# Side-chain swaps in a minibinder against a Chloroflexota response regulatory domain

The target is a response regulatory domain-containing protein from Chloroflexota.

Target sequence: MAHDSVQNDRHRTSALPPSNVKTILLVEDDINIGEVLQQAITQETSFVVILVPDGFQALQMVKGIRPNLFILDYQLPRMNGIELYDRLHAIEELAHVPALMLSAHLPRHELNKRHIQGMSKPIDLDDFLQMIENLAV

Starting binder sequence: GPTLEDVKAMIEFFRGRAAQYRSEVENNKHWSEEDKKKIFAVVKKMEDFIDEVEAGGDTKHYREDLKKMFRLIQEIRILQKDAKARAAAQ

Backbone model:
């Protein structure tokens, strides 16, 4: 099936970008929101987006890639976005990678303490894309 | 720029999502009638907007239409989350 790579699923090689391409790790458990954000970034920027649904998959993914930007939903199952940020930044090679936190109710004290940029839901796509360009310089 | 196939793909995507949300609200046994009413109102608004975009049949407003559809999805998800939290609170 899909793992032998002939059908509508992405092949492993197509999911891993060339090392010289700037990459965004997008962590969003709502597939409907995540796919729109991924599509908007892909259409409007040169970044490659890797979308995962939770913090544990994000931590696995960074074993194989070096993202240039983290975009993290705050309310994720089992591990919130602040916890995930802390774990990602505890990895030496990723300690410098900027983050954008998305939430209907931003944890502003925790964001300010860590100097993380926040964006309130509902997300405006133009503001979102501008923030990405600002952060992933 | 965006093509008519891009507009068609956008319509198909968001129509599928609107149908999914309508089904979720209709089949939910735990949310209050007040919360369901709020969610149905936004789903209906989304359905009506999708119909309007389809009837227009052009690419001139692709980005504005995408932004509005995305905002409506996000409003639905916020309302669903609030409904879920209220249903879980005893």
């Amino acid at each position: 099936m899909a793992h032998d790579s002939v059908q509508n699923d992405r092949h492993r090689t197509s999911a891993l970008p060339p090392s010289n391409v700037k990459t965004i790790l997008l962590v969003e458990d709502d597939i409907n929101i995540g796919e729109v954000l991924q599509q908007a970034i892909t259409q409007e920027t040169s970044f490659v987006v890797i979308l995962v649904p939770d913090g544990f998959q994000a931590l696995q993914m960074v074993k194989g890639i070096r993202p240039n930007l983290f975009i993290l939903d705050y309310q994720l199952p089992r591990m919130n976005g602040i916890e995930l940020y802390d774990r990602l930044h505890a990895i030496e090679e990723l300690a410098h990678v900027p983050a954008l936190m998305l939430s209907a109710h931003l944890p502003r004290h925790e964001l300010n303490k860590r100097h993380i940029q926040g964006m309130s839901k509902p997300i405006d796509l133009d503001d979102f894309l501008q923030m990405i360009e600002n952060l992933a310089v | 720029g965006p093509t008519l196939e891009d507009v068609k793909a956008m319509i198909e995507f968001f129509r599928g999502r609107a149908a999914q949300y309508r089904s979720e609200v209709e089949n939910n046994k735990h949310w209050s009638e007040e919360d369901k009413k709020k969610i149905f109102a936004v789903v209906k608004k989304m359905e009506d907007f999708i119909d309007e975009v389809e009837a227009g049949g052009d690419t001139k407003h692709y980005r504005e239409d995408l932004k509005k559809m995305f905002r409506l999805i996000q409003e639905i998800r916020i309302l669903q989350k609030d409904a879920k939290a209220r249903a879980a609170a005893q």

All structures and outcomes here are computed predictions; none is a measurement.

## Round 1: F13S and L66E

Swapping F13S in helix 1 and L66E in helix 3 is predicted to diminish binding. Originally, F13 rests on target E35 and V36, and L66 on target L125. The variant cannot be placed reliably on the target. Lost hydrophobic contact is a plausible cause, but neither swap can be blamed alone.

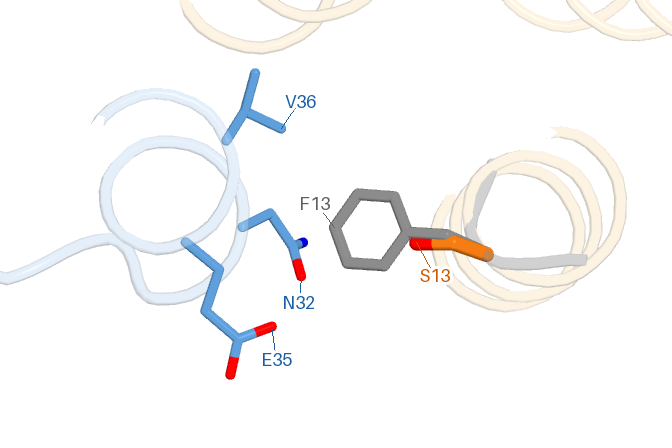
F13S overlaid on the earlier pose, with the old side chain gray, the new one orange, and target N32, E35 and V36 blue. Here and below, any dashes link polar atoms that lie close in one sampled model; the text follows the consensus of the predictions, so the two can differ.

## Round 2: R17F and F70W

R17F with F70W underperforms in silico. In the starting design, R17 on helix 1 hydrogen-bonds to target N32 and forms a salt bridge with E35. F70 on helix 3 sits in the target's hydrophobic patch: I33, V36, L37, I123 and L125. The variant's placement is uncertain, so its contacts cannot be read.

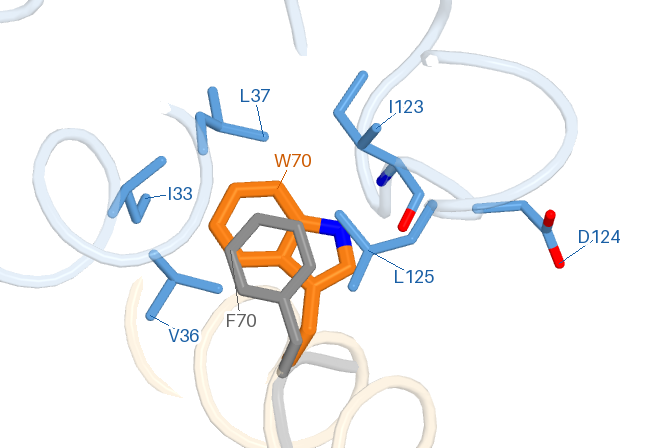
F70W overlaid on the earlier pose, beside target I33, V36, L37, I123 and L125.

## Round 3: F70W

F70W alone comes out behind in the prediction, again without a dependable binding mode. Tryptophan's larger ring may fit the patch less well than phenylalanine's. The starting sequence remains the working design.

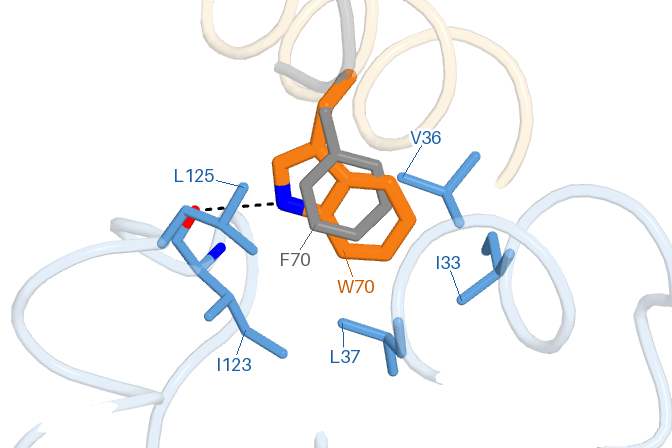
F70W among target I33, V36, L37, I123 and L125.

## Round 4: F13L

F13L is predicted to boost binding and enters the working design. Phenylalanine lies against target E35 and V36, whereas the smaller leucine makes no consistent contact. The contacts do not explain this gain.

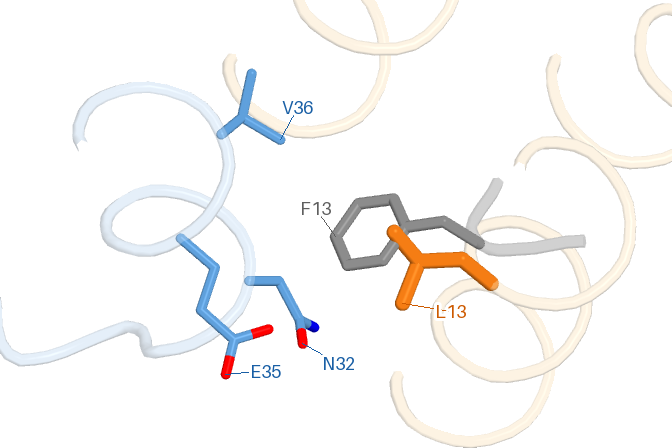
F13L near target N32, E35 and V36.

## Round 5: R17A

R17A comes out far ahead in the prediction and is kept. Alanine gives up the hydrogen bond to target N32 and the salt bridge to E35, but still touches N32. New packing appears elsewhere: binder L13, Y21 and I73 meet target V36, D30 and N32, respectively. Removing a long side chain probably lets the helices settle closer, outweighing the polar contacts lost.

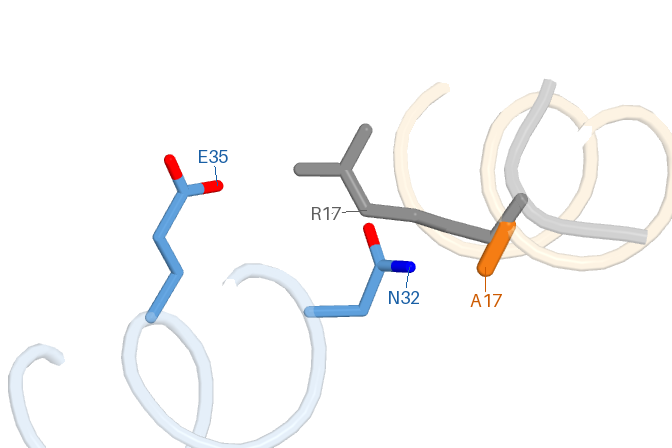
R17A beside target N32 and E35.

## Round 6: Q74M

Q74M, in helix 3, is expected to hurt binding badly. Glutamine contacts target I33, P122 and I123 and hydrogen-bonds to the I123 backbone. Methionine lies along target K121, P122 and I123 but has no amide to make that bond, the likely cost. Binder R71 and I73 also lose contacts, while Y62 and K67 gain some.

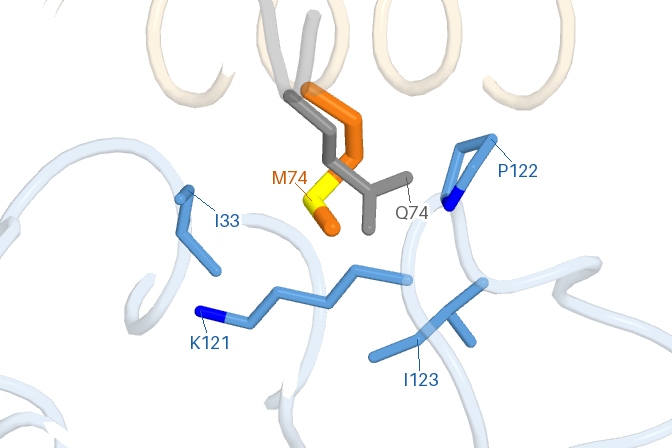
Q74M with target I33, K121, P122 and I123.

## Round 7: K67Y and Q74M

K67Y combined with Q74M falls far behind in the prediction. K67, on helix 3, forms salt bridges with target D124 and D126, which neutral tyrosine cannot do. No trustworthy placement emerges, and because Q74M is so costly alone, the share due to K67Y is unknown.

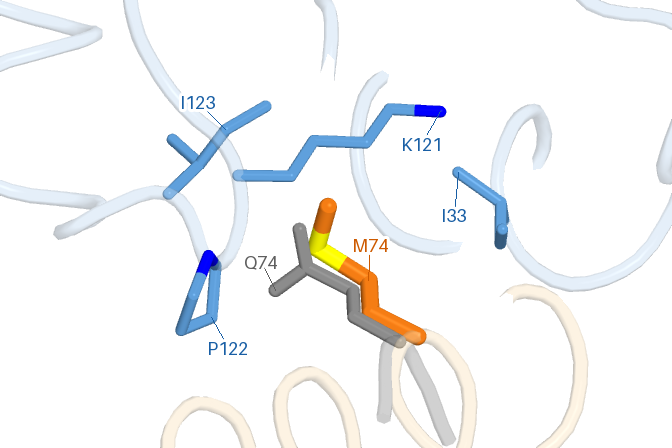
Q74M near target I33, K121, P122 and I123.

## Round 8: F70W

Applied to the working design carrying L13 and A17, F70W underperforms in silico. Tryptophan reaches the same hydrophobic residues as phenylalanine and adds a hydrogen bond to the target's I123 backbone, but binder R71 leaves target P122. The extra bulk may disturb neighbouring packing more than the bond repays.

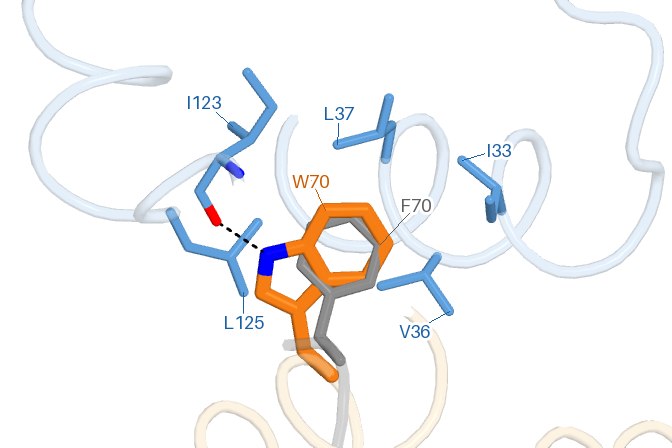
F70W against target I33, V36, L37, I123 and L125.

## Round 9: Q20S and R77Y

Q20S with R77Y is predicted to diminish binding. On helix 1, Q20 hydrogen-bonds to target N32, which the shorter serine hardly reaches. On helix 3, R77 forms salt bridges with target D29 and D30; tyrosine instead hydrogen-bonds to target D29 and D73. Binder Y21 also loses its bond to N32. Either the missing charge or the thinner hydrogen-bond network could be responsible.

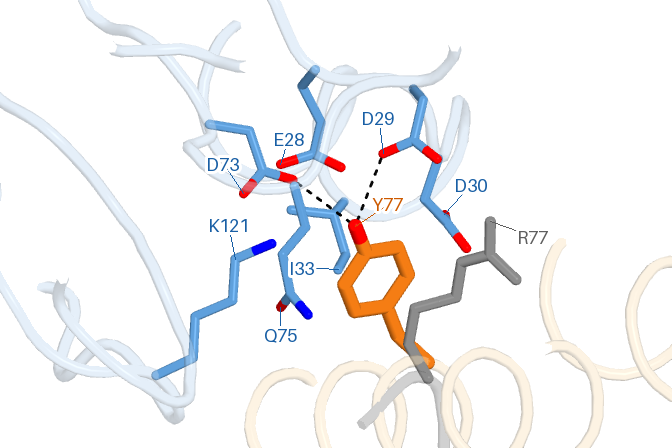
R77Y among target D29, D30, I33, D73 and K121.

## Round 10: L13F and D58T

L13F with D58T outperforms the working design in silico, and both swaps carry forward. Leucine touches only target V36, while phenylalanine spans N32, E35 and V36. Binder position 58, in a loop, makes no lasting contact before or after. The preference at 13 may have shifted since round 4 because position 17 is now small, though a contribution from D58T cannot be excluded.

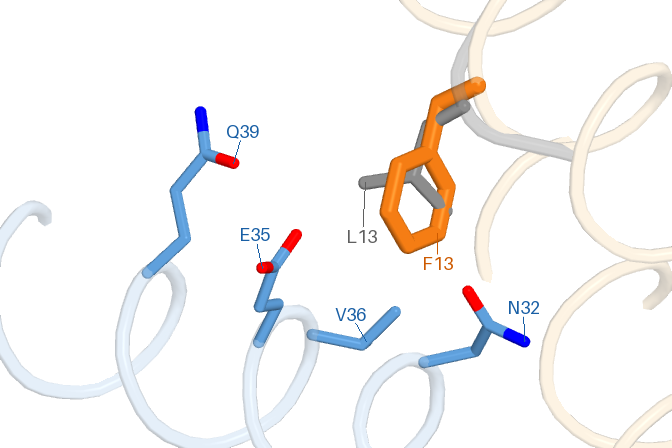
L13F beside target N32, E35, V36 and Q39.

## Round 11: F70Y

F70Y is predicted to diminish binding sharply. The ring stays on the hydrophobic patch but loses target I123, and binder Q74 slips off target I33. Burying a hydroxyl without a partner is costly, which probably explains such a large effect from a small addition.

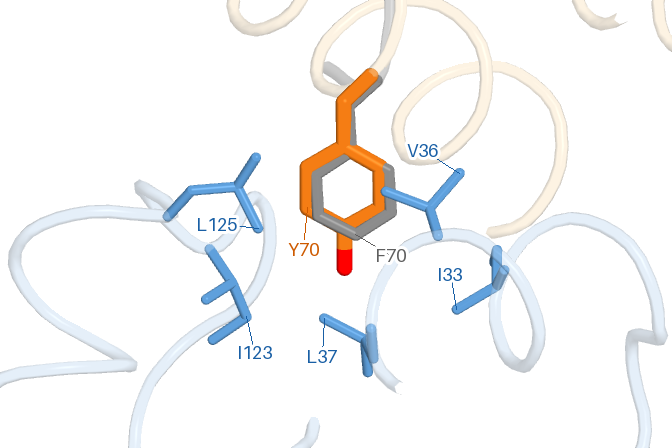
F70Y with target I33, V36, L37, I123 and L125.

## Round 12: Y21W

Y21W, in helix 1, underperforms by a wide margin in silico. Tyrosine both packs against and hydrogen-bonds to target D30 and N32; tryptophan merely grazes D30. This polar site appears to reward a hydroxyl-bearing ring, unlike the patch facing binder position 70.

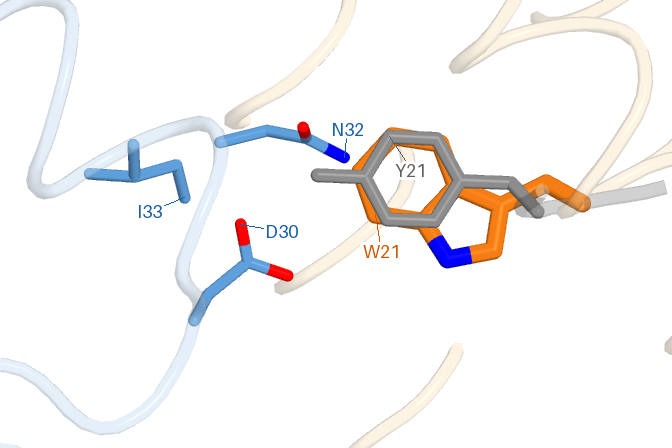
Y21W near target D30, N32 and I33.

## Round 13: R71L and Q74M

Together, the helix 3 swaps R71L and Q74M are expected to hurt severely. Leucine keeps arginine's contact with target P122, and methionine keeps glutamine's packing partners, but the bond to the target's I123 backbone disappears. Binder I73 and I78 also lose target N32 and P122, respectively. Round 6 suggests that Q74M could account for the drop.

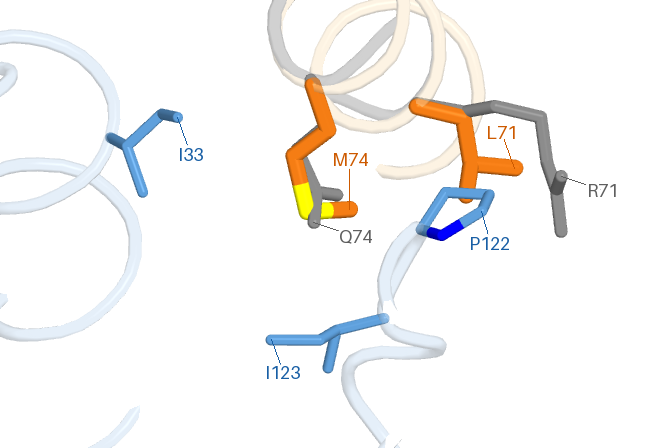
R71L and Q74M beside target I33, P122 and I123, with the old binder overlaid on the new pose.

## Round 14: F70D

F70D comes out far behind in the prediction. The binder adopts a different pose, with aspartate meeting target Q38, I50 and L51 instead of the hydrophobic patch. A short, charged side chain presumably cannot anchor it on that nonpolar surface.

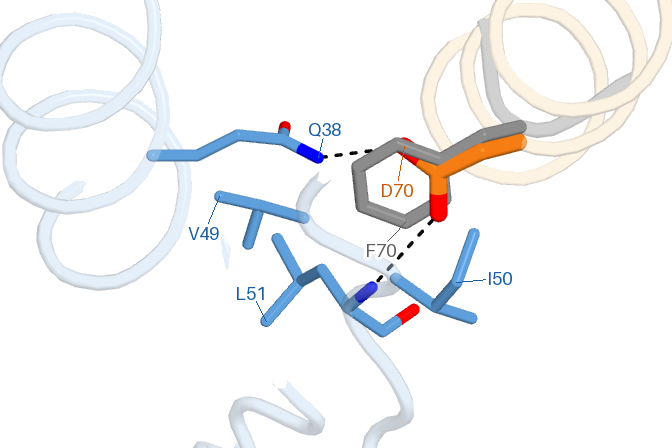
F70D near target Q38, V49, I50 and L51, with the old binder overlaid on the new pose.

## Round 15: Q74W

Q74W greatly underperforms in silico. Tryptophan retains glutamine's packing partners and adds target K121, yet lacks the backbone hydrogen bond, and binder I73 loses target N32. As with methionine, hydrophobic contact seems a poor substitute for a well-placed amide.

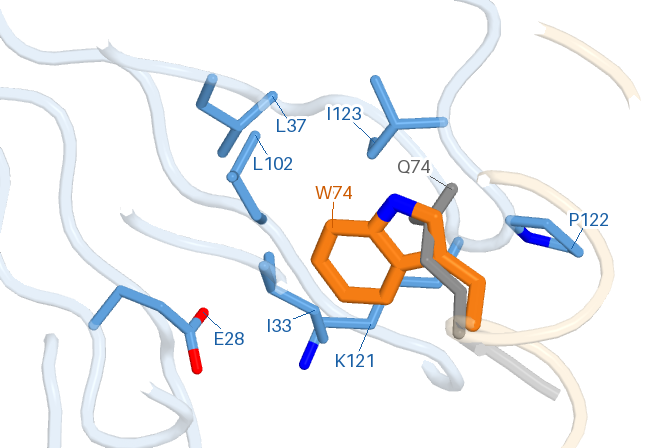
Q74W among target I33, L37, K121, P122 and I123.

## Round 16: I11V and A41E

I11V with A41E leaves predicted binding about the same, and neither is kept. These positions, in helices 1 and 2, make no consistent target contact before or after, which fits the neutral result.

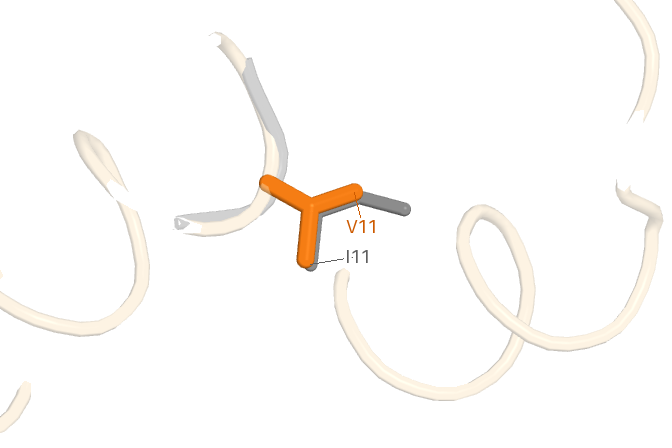
I11V, with no target residue near enough to draw.

## Round 17: L66K and K67H

L66K with K67H comes out roughly level in the prediction, so the working design stands. Binder position 66 trades target L125 for glancing contact with Q39 and Q43. Histidine at 67 keeps target L125 but drops the salt bridges to D124 and D126. Those bridges may contribute little, or the swaps may offset each other.

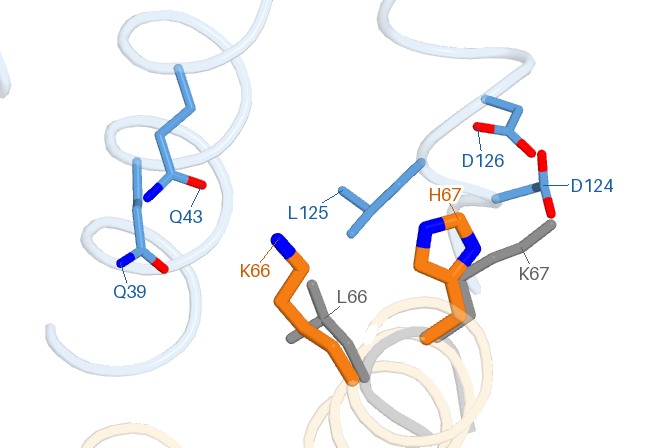
L66K and K67H with target Q39, Q43, D124, L125 and D126.

## The resulting design

The best variant in the series comes from round 10. It differs from the start by R17A and D58T, far outperforms it in silico, and has a confidently predicted interface.

Final binder sequence: GPTLEDVKAMIEFFRGAAAQYRSEVENNKHWSEEDKKKIFAVVKKMEDFIDEVEAGGTTKHYREDLKKMFRLIQEIRILQKDAKARAAAQ

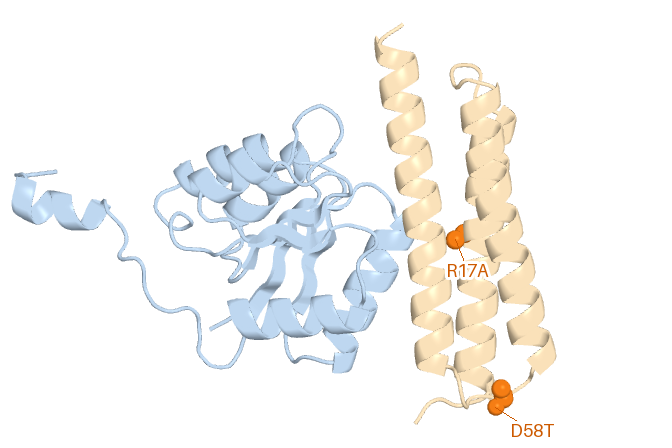
The whole final complex, target pale blue and binder pale orange, with the changed side chains A17 and T58 as orange spheres.

## What this target wants from a binder

On binder helix 3, the predictions favor phenylalanine at 70 for the hydrophobic patch and glutamine at 74 for the target's I123 backbone. Arginine at 77 complements target D29 and D30, although its effect is never isolated.

On helix 1, they favor a small residue, alanine, at 17 and tyrosine at 21 to hydrogen-bond with target D30 and N32. Glutamine at 20 may support that network. Position 13 suits a hydrophobic side chain, with the best size possibly depending on its neighbours.

The predictions argue against a larger, hydroxylated or charged residue at 70, methionine or tryptophan at 74, tryptophan at 21, and arginine at 17. Binder positions 11, 41, 66 and 67 look more tolerant, at least of the paired swaps in rounds 16 and 17.